User: The target is YcgL domain-containing protein DKT75_21625, from Pseudomonadota.

Target sequence: MGNSVECHVYRSKFKKGMYIYLTKKDDFESIPEELRRRVGTLEFSFSFTLEESRKLMRYDTQEVIKQLQDSGFFLQMPPPETNFLDLNLHQSDGF

Starting minibinder: SISEKTELEIKENFKNKTPEVREKVEKVIEAAKKGDKKETIKAMKILAKYAPISIDVLVDMIFN

The two are predicted to dock like this:
Amino acid sequence: MGNSVECHVYRSKFKKGMYIYLTKKDDFESIPEELRRRVGTLEFSFSFTLEESRKLMRYDTQEVIKQLQDSGFFLQMPPPETNFLDLNLHQSDGF
Amino acid sequence: SISEKTELEIKENFKNKTPEVREKVEKVIEAAKKGDKKETIKAMKILAKYAPISIDVLVDMIFN
């Protein structure tokens, strides 16, 4: 049987590139208190259904689904700077 | 190119936004339908200036 989980994605206004996924919209109580303080104010971004067959760029989909099902949240860390698609001019070492 | 299911899911997420934001969403969808990955990401970055958007999620949704 395929697994899926509803994801409500929020952007941290203070930690650029940091996002929190919640299984229930606005259920911030699922987030551990210390993490809530670190991410600060959250701004709703996007909702989608995460299916097992969906490939994520930086994470194992099944691991993300499991954490969302177990804890009600998933923390997405900011991407490394080297993931910029148009970052060729910022390779200062070879410039 | 973008699937019909993904297009509808994106449009639903932005249906209650201002006409300006919805216009930016349509630009993302238009570029994605053409299969132009570079233009699609450019349009996503523009949308992010007007709305809190997870670009990583949209890239995964559009290009998977």

Advisor: All structures and outcomes here are computed rather than measured, with each effect judged by comparing predicted interfaces.

User: With the starting binder as the reference, what does V57L do?

Advisor: Predicted affinity rises sharply, and this mutant becomes the reference. In binder helix 4, Val57 touches the target's Val9, Phe46 and Phe48. Leucine keeps the phenylalanines and leaves Val9, while binder Ser54 loses its backbone hydrogen bond to target Ser45. Those losses don't explain the gain, but leucine may fit the aromatic patch better, and it generally suits helices better than valine.

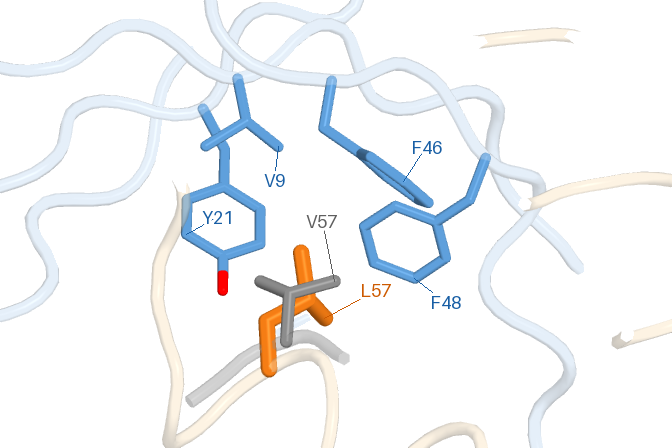
V57L is shown with the old side chain gray, the new one orange, and target Val9, Tyr21, Phe46 and Phe48 blue. These views use one predicted model apiece and draw its polar contacts as dashes; the text goes by what most predictions agree on, which may be fewer bonds.

User: What about M61E, in the same helix?

Advisor: It scores far below the reference. Binder Met61 lies against target Phe46 and Phe48, and its backbone hydrogen-bonds to target Arg54. With glutamate, the binder cannot be placed reliably, probably because burying a charge against aromatic rings is costly.

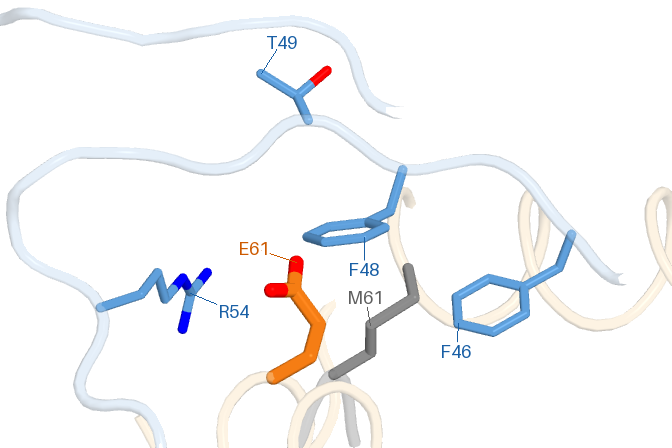
M61E is shown beside target Phe46, Phe48, Thr49 and Arg54.

User: And M61L?

Advisor: This mutation is predicted to strengthen binding and joins V57L in the reference. Leucine retains methionine's contacts with target Phe46 and Phe48, along with the backbone bond to Arg54. Since the partners are unchanged, the benefit may come from filling the same hydrophobic space with a less flexible side chain.

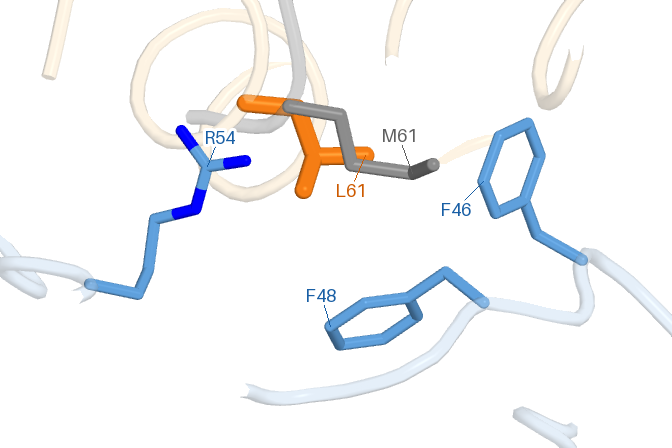
M61L appears with target Phe46, Phe48 and Arg54.

User: How does N13I fare, in helix 1?

Advisor: It underperforms badly in silico. Binder Asn13 touches target Phe46 and Ser47 and hydrogen-bonds to the Ser47 backbone. Isoleucine touches Phe46 and Phe48, but its side chain cannot make that bond, and the pose shifts. Binder Glu9 trades its contact with target Phe48 and its bond to the Thr49 backbone for a salt bridge with Arg54, while binder Ile10 leaves Phe46. Asparagine seems to align the helix along the target strand.

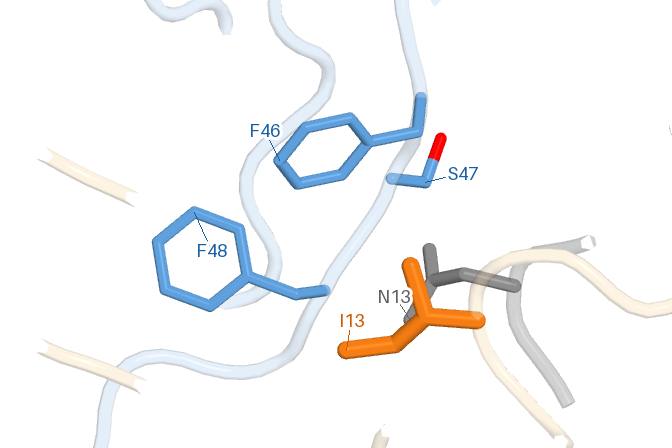
N13I is shown near target Phe46, Ser47 and Phe48, with the old binder laid onto the new pose.

User: What happens with S54D?

Advisor: Predicted affinity is about unchanged, so serine stays. In the loop before helix 4, binder Ser54 touches target Tyr19 and bonds to it through the backbone. Aspartate keeps the contact but hydrogen-bonds to target Gln76 instead. Meanwhile, binder Leu58 replaces Ile53 and Leu57 against target Phe46. These exchanges may roughly cancel.

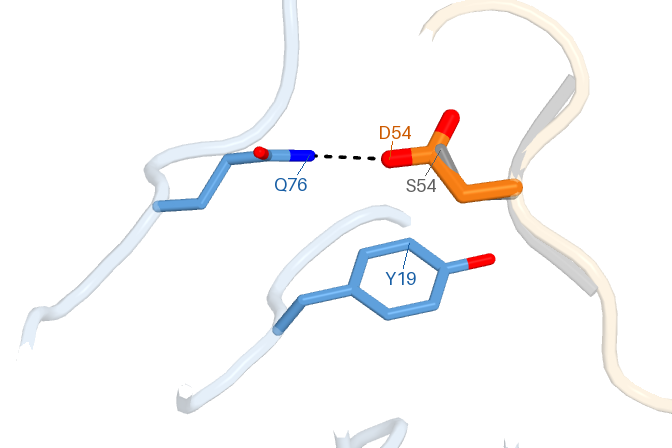
S54D is drawn with target Tyr19 and Gln76.

User: And next door, I53Q?

Advisor: Predicted affinity falls steeply. Binder Ile53 rests against target Phe46 while its backbone hydrogen-bonds to target Tyr19. The glutamine mutant has no dependable modelled placement, which suggests that a polar amide is a poor substitute for hydrophobic cover over the ring.

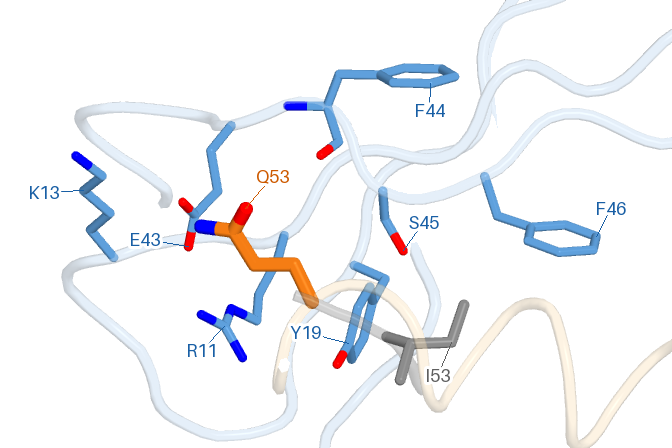
I53Q is overlaid on the earlier pose, near target residues including Tyr19, Ser45 and Phe46.

User: What does N13V do?

Advisor: It is predicted to be very harmful, and the binder's position on the target becomes uncertain. Valine is close to asparagine in size, but its side chain cannot hydrogen-bond to the target's Ser47 backbone, a likely reason for the drop.

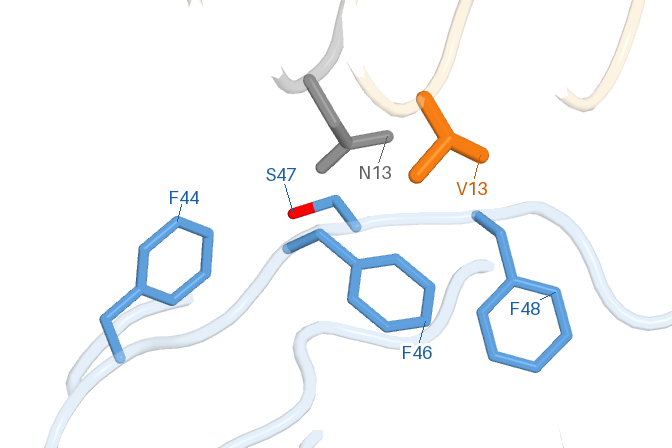
N13V appears beside target Phe44, Phe46, Ser47 and Phe48.

User: How about A31L, in helix 2?

Advisor: It is predicted to be harmless, though without benefit, and is not kept. Neither alanine nor leucine makes lasting contact with the target, which probably explains the tolerance. Elsewhere, binder Leu58 takes over from Leu57 against target Phe46.

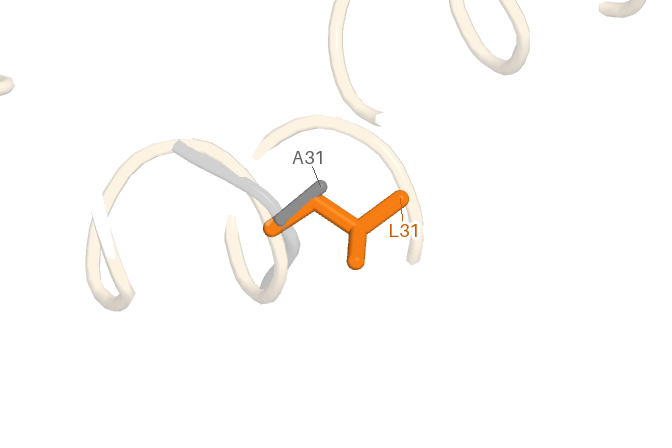
A31L is shown with no target residue near enough to draw.

User: What about N64V, at the binder's C-terminus?

Advisor: This mutant scores below the reference. Valine touches target Lys55, as asparagine does. Binder Lys45 also gains a salt bridge with target Asp86, and binder Leu61 gains contact with target Arg54, so the contacts don't account for the decline.

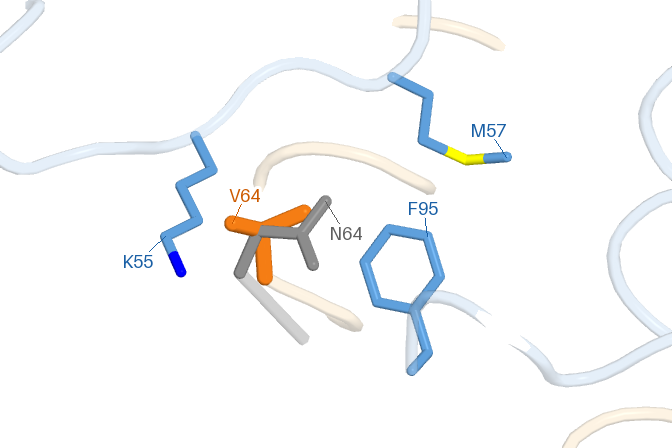
N64V is drawn with target Lys55, Met57 and Phe95.

User: What is the effect of L57I?

Advisor: It is predicted to weaken binding greatly. Binder Leu57 reaches target Phe46 and Phe48, whereas isoleucine meets only Val9, and binder Ile53 loses its backbone bond to target Tyr19. Like the original valine, isoleucine branches right beside the backbone, so shape appears to matter here beyond hydrophobicity.

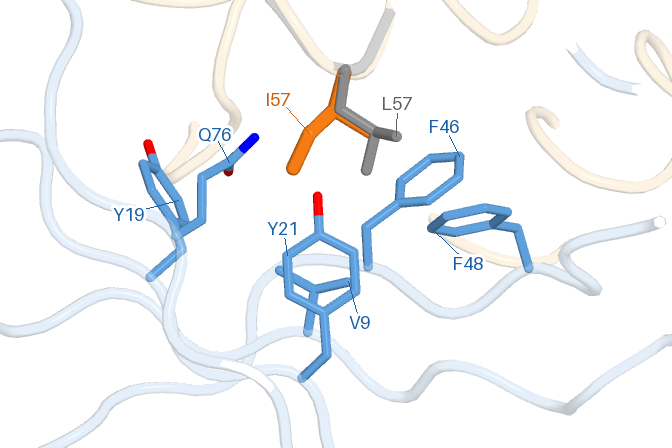
L57I is shown among target residues including Val9, Tyr19, Phe46 and Phe48.

User: And S54Y?

Advisor: It underperforms by a wide margin in silico. Binder Ser54 sits against target Tyr19 and bonds to it through the backbone, but the tyrosine mutant yields no trustworthy arrangement of the complex. Because aspartate is tolerated here, the ring may simply be too bulky.

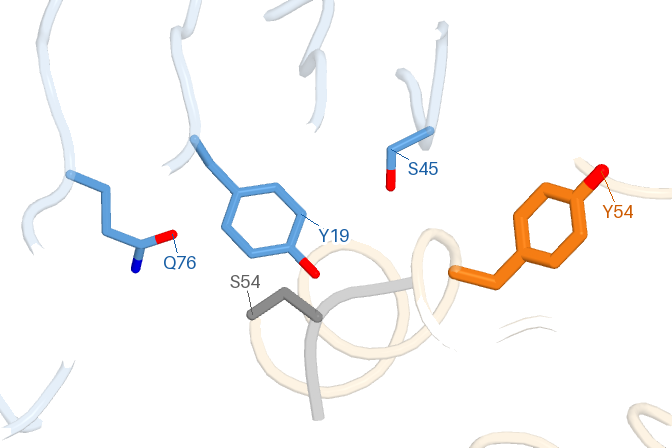
S54Y is overlaid on the earlier pose with target Tyr19, Ser45 and Gln76.

User: How does N64W compare?

Advisor: Predicted affinity falls a long way. Tryptophan keeps asparagine's contact with target Lys55 and adds Met57, but binder Ile53 and Ser54 lose their backbone bonds to target Tyr19. Extra contact at the terminus may come at the loop's expense, and neither hydrophobic replacement matches asparagine.

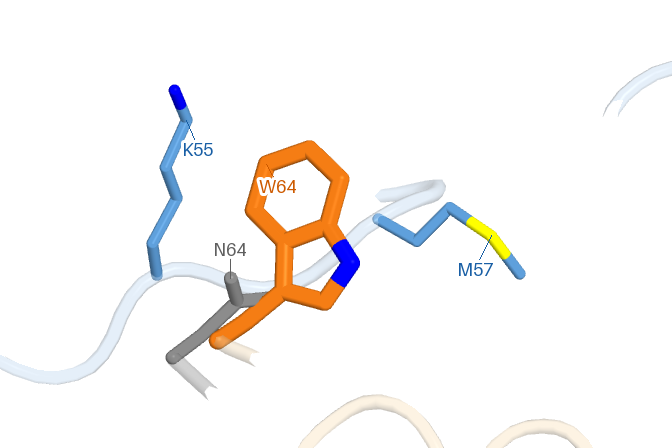
N64W appears next to target Lys55 and Met57.

User: What does P52K do in the loop?

Advisor: It scores far below the reference. Binder Pro52 touches target Arg11 and Glu43, with a backbone hydrogen bond to Ser45. Lysine preserves all of this and adds a salt bridge with Glu43, leaving the result unexplained by contacts. One possibility is that proline's rigidity holds the loop in a useful shape.

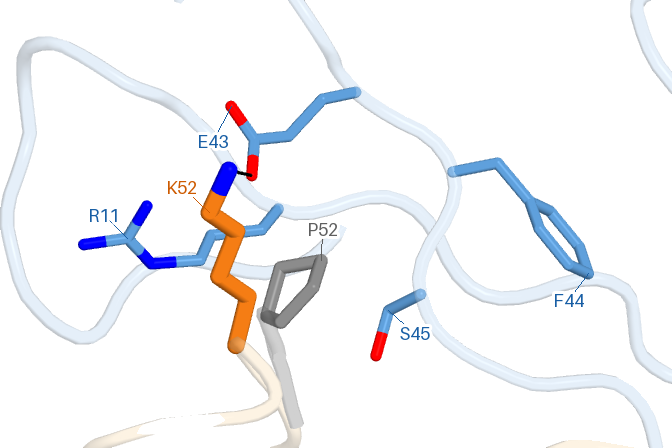
P52K is drawn with target Arg11, Glu43, Phe44 and Ser45.

User: What about N13Y?

Advisor: The mutation is predicted to weaken binding substantially. Tyrosine still touches target Phe46 but gives up asparagine's contact with Ser47 and the bond to its backbone. Binder Ile10 also leaves Phe46, while binder Leu57 gains target Tyr21. Tyrosine's hydroxyl presumably sits too far out to stand in for the short amide.

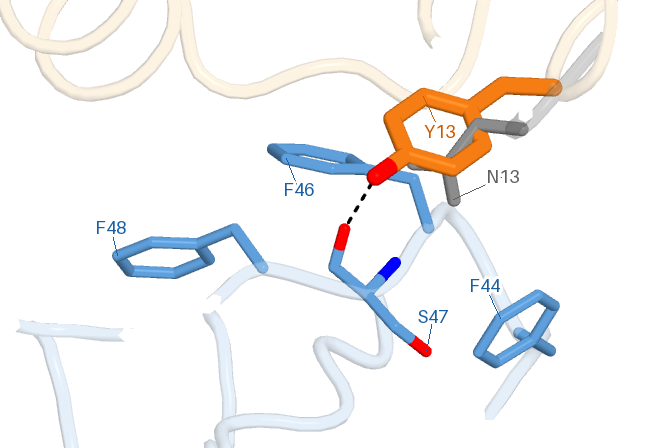
N13Y is shown with target Phe44, Phe46, Ser47 and Phe48.

User: And N13L?

Advisor: Predicted affinity falls sharply, and no reliable binding geometry emerges. Leucine resembles asparagine in outline but lacks the amide that bonds to the target's Ser47 backbone. Together with the other substitutions here, this points to that hydrogen bond as the feature that matters.

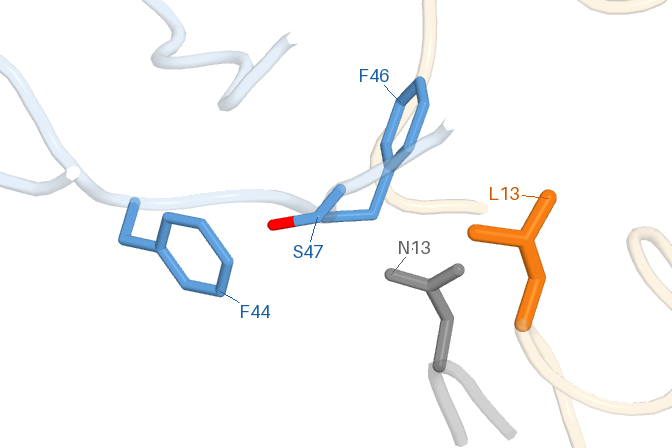
N13L appears alongside target Phe44, Phe46 and Ser47.

User: What happens with A51Y?

Advisor: It outperforms the reference in silico and is carried forward. In the binder's loop, Ala51 only grazes target Arg11. Tyrosine lies against target Ser45 and hydrogen-bonds to its backbone, although binder Leu57 loses contact with target Phe46. The added attachment to the strand plausibly outweighs that loss.

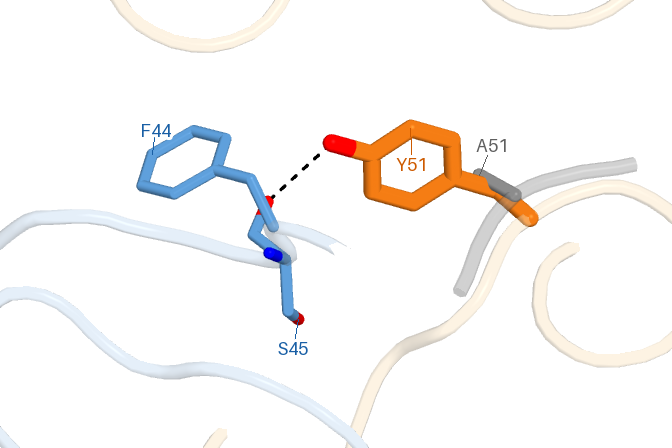
A51Y is drawn beside target Phe44 and Ser45.

User: How does I10W fare, in helix 1?

Advisor: It is predicted to be strongly harmful. Binder Ile10 sits against target Phe46, which tryptophan hardly meets. Binder Leu57 gains target Val9 and Phe46, and binder Leu61 gains target Arg54, evidently without compensating. The large indole may not fit where isoleucine does.

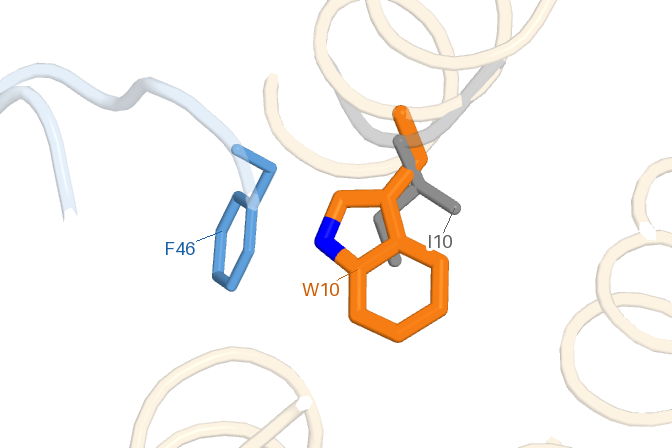
I10W is shown with target Phe46.

User: And I10M?

Advisor: This mutant scores far below the reference, so isoleucine stays. Methionine also touches target Phe46, so the contacts offer no explanation. Considering tryptophan too, the position may favor isoleucine's compact, branched shape.

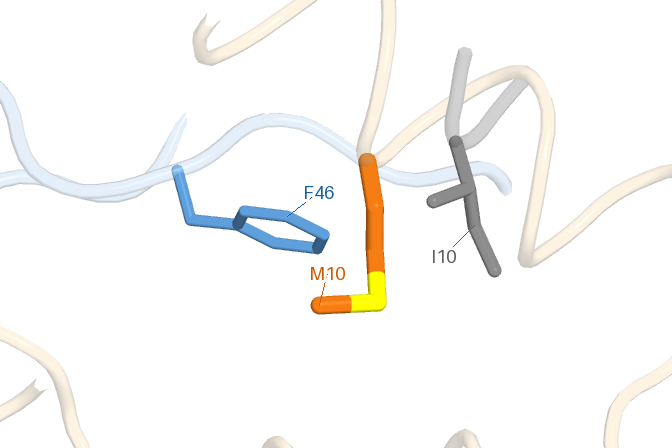
I10M appears beside target Phe46.

User: Which design comes out best overall?

Advisor: The A51Y/V57L/M61L mutant does, scoring far above the starting binder with a confidently predicted interface.

Its sequence: SISEKTELEIKENFKNKTPEVREKVEKVIEAAKKGDKKETIKAMKILAKYYPISIDLLVDLIFN

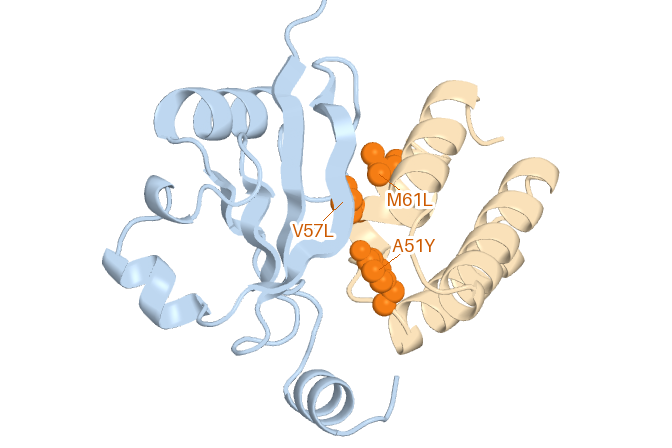
The whole final complex shows the target in pale blue, the binder in pale orange, and the A51Y/V57L/M61L side chains as orange spheres.

User: What does this target want from a binder?

Advisor: The predictions favor well-shaped hydrophobic cover for target Phe46 and Phe48. Binder Ile10, Phe14, Ile53 and Leu61 surround Phe46, while Leu57 and Leu61 meet Phe48. Leucine is the preferred residue among those tried at both 57 and 61.

Around that patch, they favor hydrogen bonds to the target's backbone, especially from binder Asn13 to Ser47 and from binder Tyr51 to Ser45. Binder Glu9 and Asp60 bond similarly to target Thr49 and Met57, and binder Lys5 and Asp56 form salt bridges with target Glu51 and Arg58, though no mutation tests these. The binder's loop does best with proline at 52 and a small polar residue at 54, beside target Tyr19.

The predictions argue against glutamate at binder position 61, glutamine at 53, beta-branching at 57, tyrosine at 54, tryptophan or methionine at 10, and hydrophobic or aromatic replacements for Asn13 and Asn64. An added contact alone, even a salt bridge, does not ensure higher predicted affinity.